# Fitting a nanobody to a copper ion binding protein

How do you grip a surface made largely of small side chains, charged groups and exposed backbone? That is the problem at this site on a copper ion binding protein from Cytophagales, where a helix runs through a loop into a strand. A binder has to fit closely while replacing the hydrogen bonds that polar groups would otherwise make with water.

Target sequence: MIDLKVSDWPGQSDIFQTVEFQTIELPVKGMTCSGCESHVTHAVGELAGVKEVKASYEKGNAIVKYDPDKVEKDKIVEAINKTGYKVVEKPNNQ

Starting nanobody: EVQLVESGGGVVQPGGSLRLSCVASRIIEGINNMAWYRQTPGNQRDWLATIWSSGNKVYADSVKGRFTVSRDNAKNTVYLQMNSLRPEDTALYYCRDNYYDYWGQGTLVTVSS

A model of the two together, with the target as the first chain:
């Protein structure tokens, strides 16, 4: 047996963290300018567990990369809706 | 355990500049989504600026054009460059690691003649 004492290396688990991020595309209506994109990006980015957000008024969407163990999709949707812009569910989002 | 420590606050005249720093006490795998907030007595914390690990930056309208957020990943540090300071910028300034929801203790900025 290898003399590997995981308990003796308190930072060892951090080296092999296996976080599985999810990426979702959320259609968002009401954004008309870059300031609108910033509003959405900030609102979603305040949620713990959000790794990346890209909002585009030109595409009418927000693409969000997040840790599903830290934050649920519904919370992301709620954060966007609180900005005054509206998440529109896709036809196949069931 | 991670601690965030803000520094660089102080007293400055209107029109002046200050640079705030926020240093993580431990190496975090890249500085994640980091933000600056400020708070005056009796009020909620106001968001000012966010910088992502990608380098993307967003600003509140109230500080856009005057404040610049930046980062030095090698030093685990995020900066807030504040220019053209006004008396209404007087506040306690906090940094936050949004991903983990960690807050610093704050650094006081006073803009007064």
């Amino acid at each position: 047996m290898i003399d590997l004492k995981v308990s003796d290396w308190p930072g060892q688990s951090d080296i092999f963290q296996t976080v599985e991020f999810q990426t979702i595309e959320l259609p968002v209506k009401g954004m008309t300018c870059s300031g609108c994109e910033s509003h959405v990006t900030h609102a979603v980015g305040e949620l713990a567990g959000v790794k990346e957000v890209k909002a585009s008024y030109e595409k009418g969407n927000a693409i969000v990369k997040y840790d599903p163990d830290k934050v649920e999709k519904d919370k992301i949707v709620e954060a966007i809706n609180k900005t005054g812009y509206k998440v529109v569910e896709k036809p196949n989002n069931q | 355990e991670v601690q965030l420590v803000e520094s660089g606050g102080g007293v400055v005249q209107p029109g002046g500049s200050l640079r705030l720093s926020c240093v993580a006490s431990r190496i975090i795998e890249g500085i994640n989504n980091m933000a600056w907030y400020r708070q005056t007595p009796g009020n909620q914390r106001d968001w000012l600026a966010t910088i992502w690990s990608s380098g993307n930056k967003v600003y509140a309208d109230s500080v856009k054009g005057r404040f610049t957020v930046s980062r030095d990943n090698a030093k685990n540090t995020v900066y807030l460059q504040m220019n053209s300071l006004r008396p209404e910028d007087t506040a306690l300034y906090y940094c936050r690691d949004n991903y983990y929801d960690y807050w610093g203790q704050g650094t006081l900025v006073t803009v007064s003649s």

Residues are numbered sequentially along each chain, not by an antibody scheme. All structures and binding outcomes here are computed predictions, not measurements.

At the start, the binder's CDR2 lays W52 across the target's helix and strand, with V58 against target S38 and T41. In CDR3, Y99 rests along the loop around target G49, while CDR1 and the framework add hydrogen bonds. Each variant is made from, and compared with, the best design so far, called the parent.

## W52F

What happens when CDR2's tryptophan shrinks to phenylalanine?

Prediction: W52F is expected to enhance affinity, and this variant becomes the parent. The new ring keeps contact with target T41, G45, E52 and V53 but gives up V50 and K51. Binder N33 gains a hydrogen bond to the backbone of target K51, and binder N98 meets target E46. A smaller ring may let its neighbours settle more comfortably.

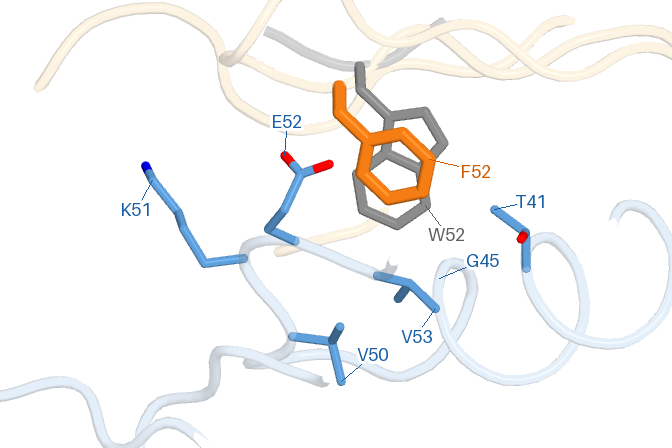
W52F near target T41, G45, E52 and V53, with the old side chain gray, the new one orange and target residues blue. Here and below, any dashes link polar atoms that lie close in one sampled model; the text follows the consensus of the predictions, so the two can differ.

## I31L, N33L, S53T and V58L

How do three leucines and a threonine fare in CDR1 and CDR2?

Prediction: The set is predicted to be harmful. L33 touches target G45 and K51 but cannot make asparagine's hydrogen bonds to the V50 and K51 backbone, a plausible cost. T53 gains a bond to target E52, L58 reaches target H42, and position 31 stays out of contact.

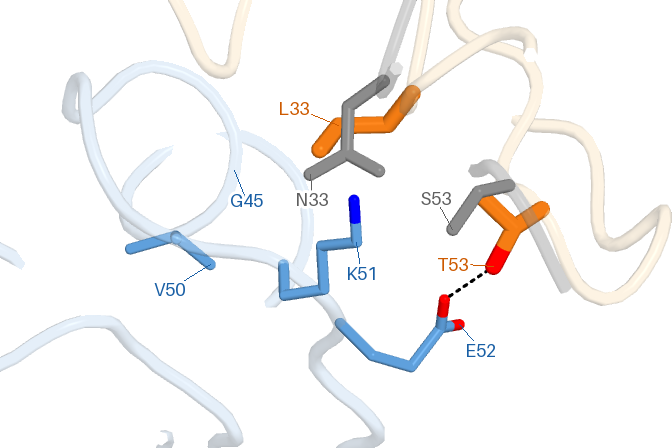
N33L and S53T beside target G45, V50, K51 and E52.

## S53K, Y59W, Y99L and Y100N

What if both CDR3 tyrosines change along with two CDR2 residues?

Prediction: Affinity is expected to fall sharply. L99 keeps the backbone hydrogen bond with target G49 but loses F21, D67 and K70. K53 puts a positive charge near target K51, where repulsion is likely. N100 hydrogen-bonds to target K70, and position 59 makes no lasting contact either way.

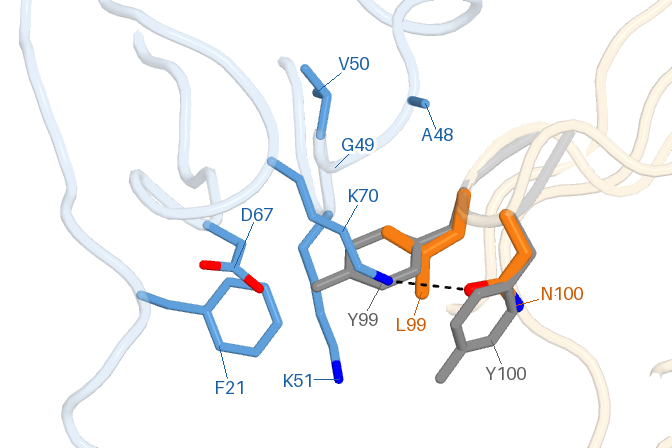
Y99L and Y100N with target F21, G49, D67 and K70.

## Y99H

Can histidine stand in for this CDR3 tyrosine?

Prediction: Y99H is expected to reduce affinity. The tyrosine lies against target F21, G49, V50 and K70 and hydrogen-bonds to D67 and the G49 backbone. Histidine keeps only K70, probably because its smaller, more polar ring cannot span the patch. Gains elsewhere, including a salt bridge from binder R96 to target E46, do not compensate.

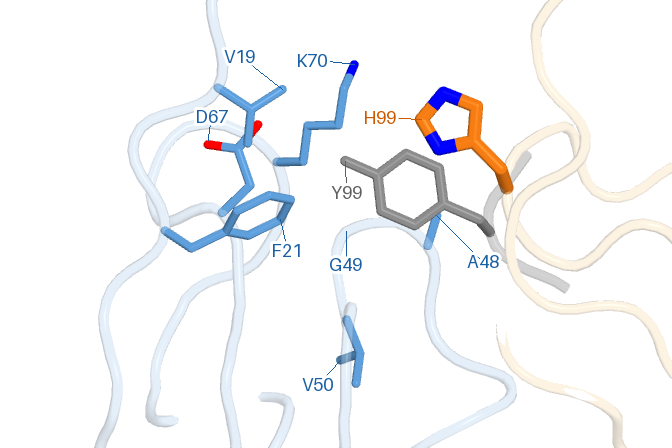
Y99H among target F21, G49, D67 and K70.

## T50L, F52Y, Y59N and N98M

What comes of three CDR2 substitutions and a methionine in CDR3?

Prediction: The combination is predicted to be very harmful. No reliable binding arrangement emerges, so the new contacts are unknown. In the parent, F52 and N98 both engage target G45, T50 only grazes target H42, and Y59 has no steady partner. A disturbed fit against the helix is one possibility.

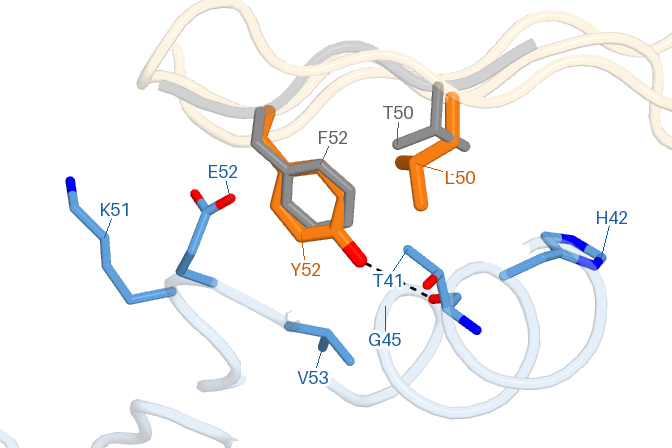
F52Y and T50L near target T41, H42 and G45.

## N33R, T50A, Y59S and Y99E

How does the site take two new charges and two smaller CDR2 residues?

Prediction: These substitutions are expected to reduce affinity greatly. The nanobody cannot be placed with confidence. The variant gives up both N33, which bonds to the target's backbone, and the Y99 ring. A glutamate near target D67 might also be repelled, though no single cause can be isolated.

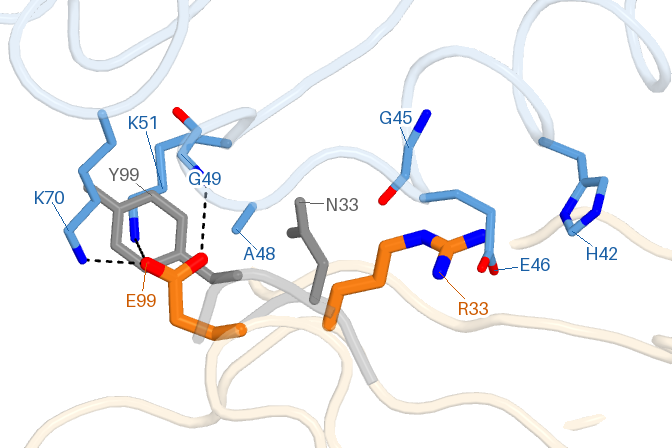
Y99E and N33R with target G45, G49, K51 and K70.

## V58F

Does an aromatic ring suit this CDR2 position beside the target helix?

Prediction: V58F is predicted to be harmful. Phenylalanine touches the same target residues as valine, S38 and T41, while binder F52 loses contact with target G45. The rigid ring seems to unsettle the nearby fit without reaching anything new.

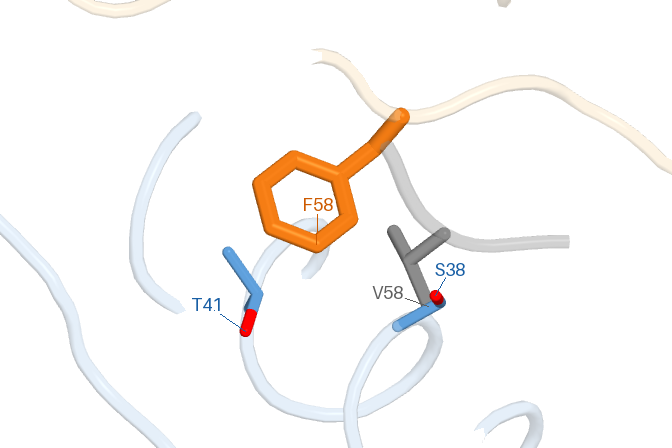
V58F against target S38 and T41.

## Y99A

What if this CDR3 side chain is cut back to a methyl group?

Prediction: Y99A is expected to reduce affinity. Contacts with target F21, G49, V50 and D67 disappear, leaving a backbone hydrogen bond to K70. Binder N56 gains a bond to target E52, but that does not cover the loss. Together with the histidine result, this suggests that tyrosine anchors CDR3.

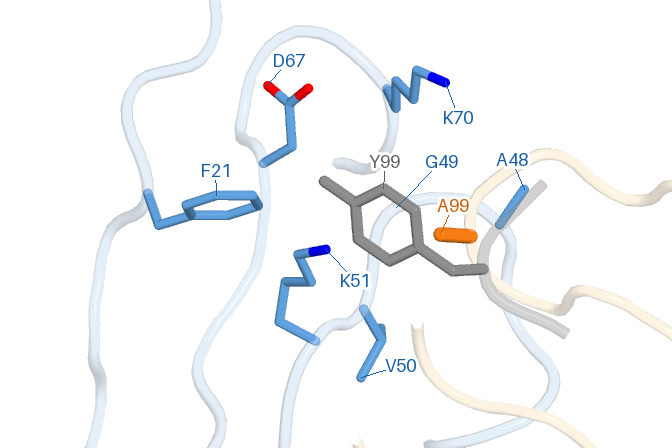
Y99A beside target F21, G49, D67 and K70.

## N32Y, N33F, T50H and V58N

What happens when CDR1 turns aromatic and CDR2 takes new polar groups?

Prediction: A large reduction in affinity is expected. Y32 touches target F21 and K51, and F33 touches G45, but the asparagines' hydrogen bonds are gone. H50 and N58 both engage target T41, while binder F52 loses that residue and G45. The new contacts apparently displace more useful ones.

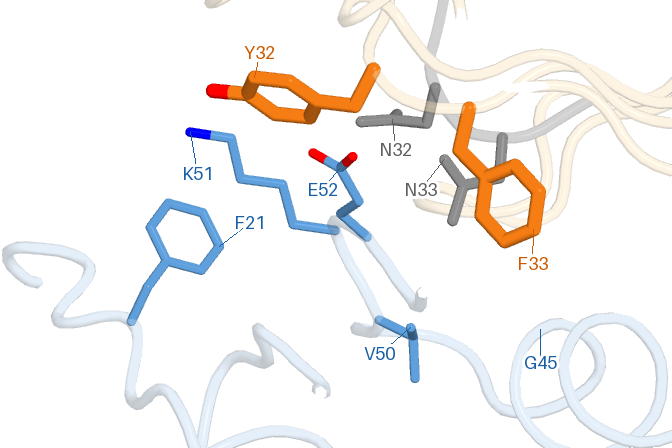
N33F and N32Y near target F21, G45 and K51.

## I31L, S53T, V58L and Y100M

How do three conservative substitutions fare alongside a CDR3 methionine?

Prediction: This set is predicted to be helpful, and the variant becomes the parent. L58 adds target H42 to valine's S38 and T41, and binder Y99 now nestles against target D67. L31 and T53 make no lasting contact, and M100 only brushes target K70, where tyrosine rests more fully.

The earlier variant sharing three of these substitutions has N33L instead of Y100M. The contrast could reflect keeping N33, gaining M100, or both.

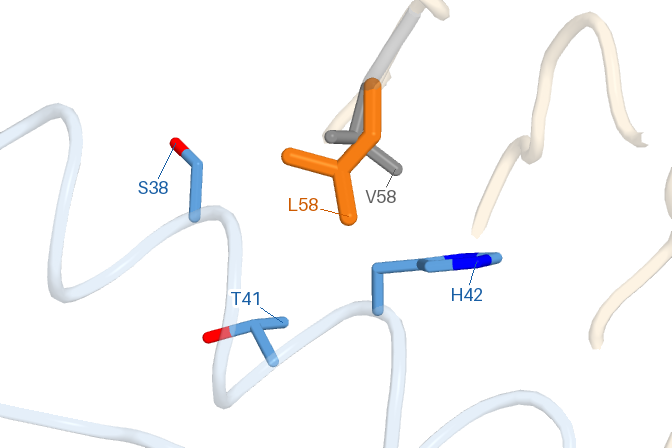
V58L beside target S38, T41 and H42, with the old binder overlaid on the new pose.

## N32E, F52L, N98Y and Y99A

What follows from changing all three CDRs this way?

Prediction: The variant is expected to have much lower affinity. Its placement is too uncertain to read contacts from. It removes the rings that cover target T41 and F21 in the parent, along with the asparagine bonded to target G45, so several supports probably go at once. N32 has little contact to lose.

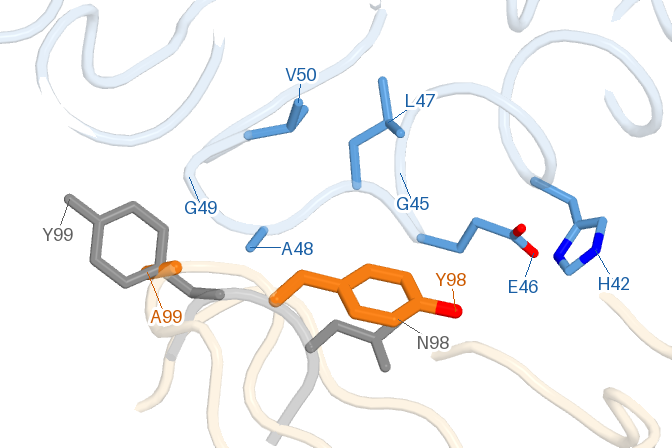
Y99A and N98Y with target G45, E46, G49 and V50.

## D101E

Does lengthening this CDR3 acid by one carbon matter?

Prediction: D101E is predicted to be harmful. Glutamate presses against target A48, which aspartate only skims, and binder N33 gains a bond to the backbone of target V50. However, binder Y99 loses its close fit against target D67. The extra length may nudge CDR3 out of position.

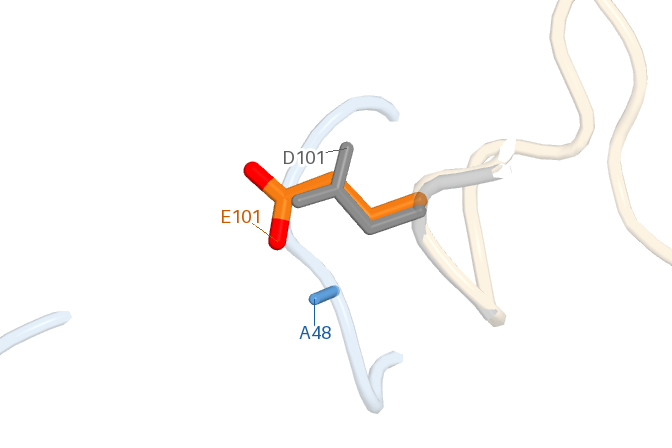
D101E next to target A48.

## G55D

What does an aspartate do in place of this CDR2 glycine?

Prediction: G55D is predicted to be harmless but no improvement, so the parent stays. Neither residue holds a contact with the target, which probably explains the tolerance. Binder N33 picks up a bond to the backbone of target V50 without evident benefit.

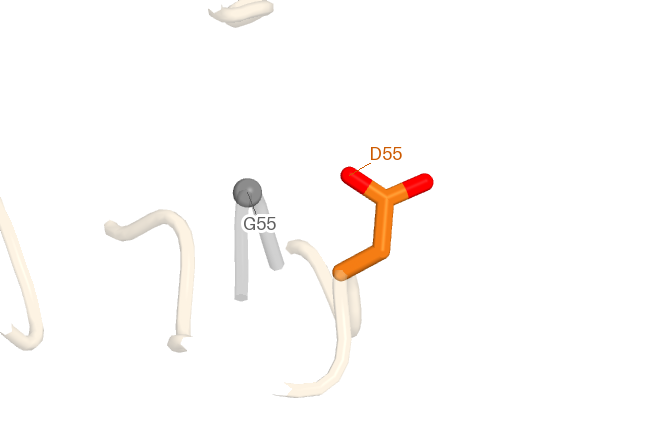
G55D, with no target residue close enough to draw.

## E29D, F52Y, T53I and M100D

What if the CDR2 ring gains a hydroxyl, alongside an isoleucine and two aspartates?

Prediction: Together they are expected to reduce affinity. Y52 hydrogen-bonds to the backbone of target T41 but loses G45. I53 reaches target K51, D100 stays only marginally in touch with target K70, and position 29 remains clear of the interface. The hydroxyl may shift the ring unfavourably, though its effect is not isolated.

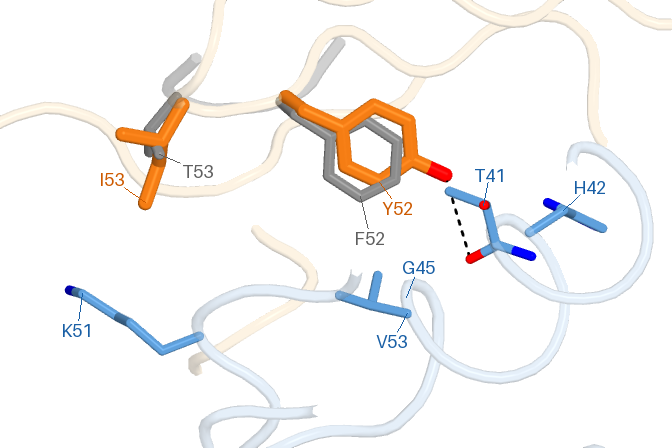
F52Y and T53I near target T41, G45 and K51.

## E29D

What does shortening this CDR1 acid do on its own?

Prediction: Affinity is expected to stay about the same, and the parent is retained. Neither acid engages the target, and contacts gained elsewhere, such as binder F52 with target V53, make little difference. The previous variant's loss therefore probably involves its other substitutions.

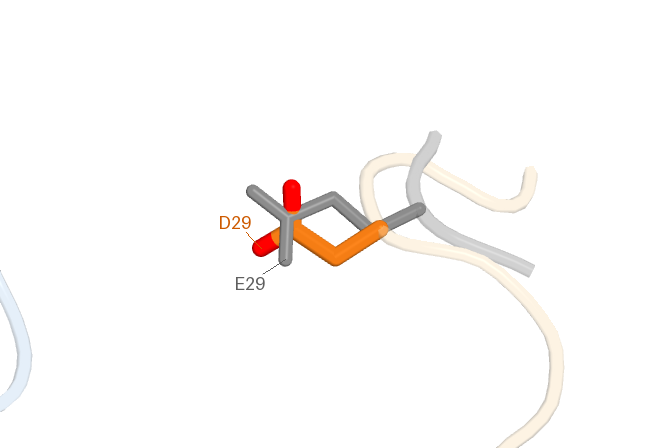
E29D, with no target residue near enough to show.

## R26S, N32K, L58P and R96H

How does the binder respond to trading away two arginines while adding lysine and proline?

Prediction: The set is predicted to be very harmful. The nanobody shifts on the target. H96 loses arginine's hydrogen bond to the backbone of target E46, and P58 no longer reaches target H42. Proline may also distort the binder's backbone. S26 and K32 have no steady partners, making the first two changes likelier causes.

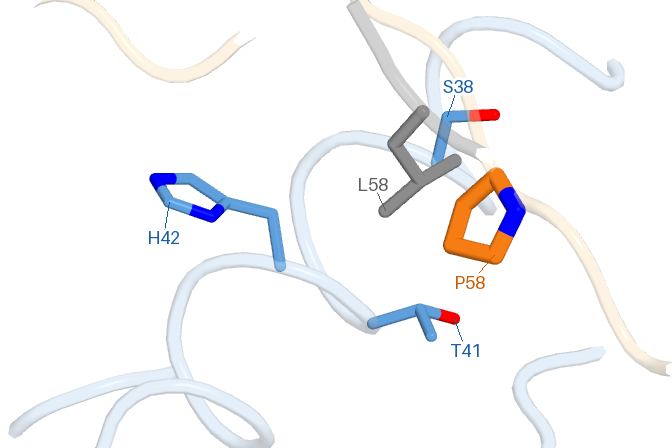
L58P against target S38, T41 and H42.

## D101S

What if this CDR3 acid becomes small and neutral?

Prediction: D101S is predicted to be harmless, with no gain to carry forward. Like aspartate, serine only skims target A48. The charge seems dispensable, which supports the idea that glutamate's problem here is its length.

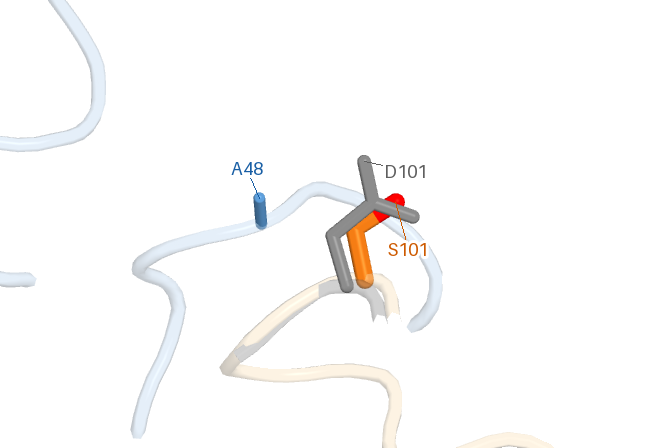
D101S next to target A48.

## I28T, F52W, L58N and M100Y

What happens when two original aromatics return with two new polar residues?

Prediction: The combination is expected to reduce affinity substantially. W52 adds target E52 and V53, and Y100 again rests on target K70. But N58 swaps leucine's spread along the helix for a hydrogen bond to target T41, and binder Y99 loses its packing with target D67. Position 28 stays out of contact. Broader aromatic contact apparently cannot rescue the fit.

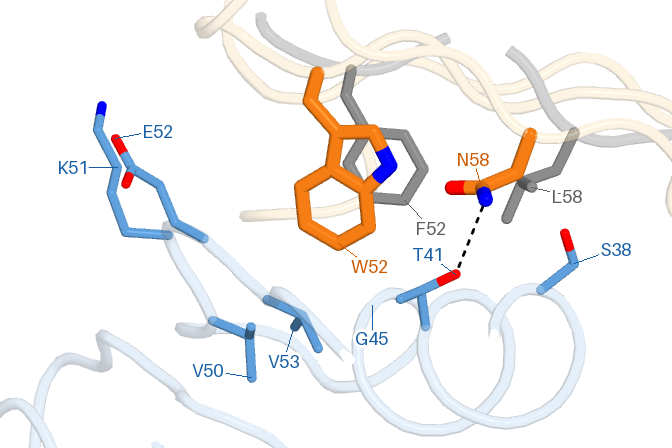
F52W and L58N with target S38, T41, G45 and V53.

## R26Y, N33E, T50H and F52L

How do these paired changes in CDR1 and CDR2 fare?

Prediction: They are predicted to be strongly harmful. No dependable complex emerges, so contacts cannot explain the result. In the parent, R26 and T50 have little or no contact, whereas N33 bonds to the backbone of target K51 and F52 covers target T41 and G45. Replacing that latter pair is a plausible cause.

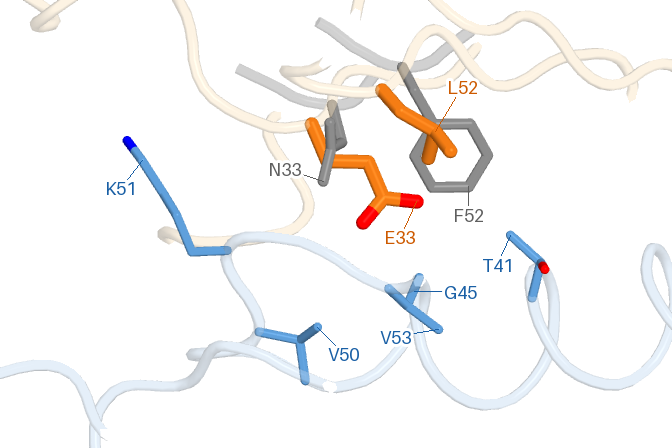
N33E and F52L near target T41, G45 and K51.

## The resulting design

The best design carries W52F together with I31L, S53T, V58L and Y100M. Its predicted affinity is far better than that of the starting nanobody, with moderate confidence in the modelled interface.

Final sequence: EVQLVESGGGVVQPGGSLRLSCVASRIIEGLNNMAWYRQTPGNQRDWLATIFTSGNKLYADSVKGRFTVSRDNAKNTVYLQMNSLRPEDTALYYCRDNYMDYWGQGTLVTVSS

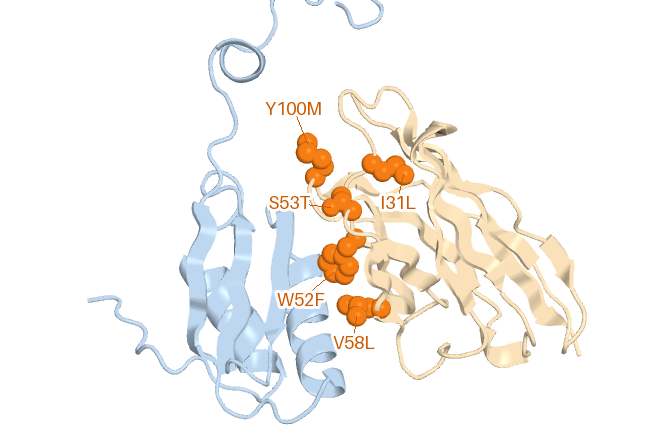
The whole final complex, with the target pale blue, the binder pale orange and side chains that differ from the start as orange spheres.

## What this target wants

The predictions favor two well-fitted aromatic residues on the binder. Tyrosine at 99 spans target F21, G49, V50 and K70 and bonds to D67, and neither histidine nor alanine replaces it. At 52, phenylalanine is preferred to tryptophan over target T41 and G45. Leucine at 58 extends the nonpolar contact to target H42, although its benefit appears only within a group of substitutions.

Around these, the favored design keeps polar side chains that bond to the target's backbone: N33 to K51, R96 to E46 and N98 to G45. Every variant replacing one fares worse, though always alongside other changes. Binder framework residues Y37 and W47 meet target E46 and H42, and alternatives to them are untested.

The predictions argue against phenylalanine at binder position 58 and glutamate at 101, and more tentatively against a positive charge near target K51 or replacing several interface residues at once. Added contact alone is a poor guide: what they favor is a side chain that fits its own patch while leaving its neighbours in place.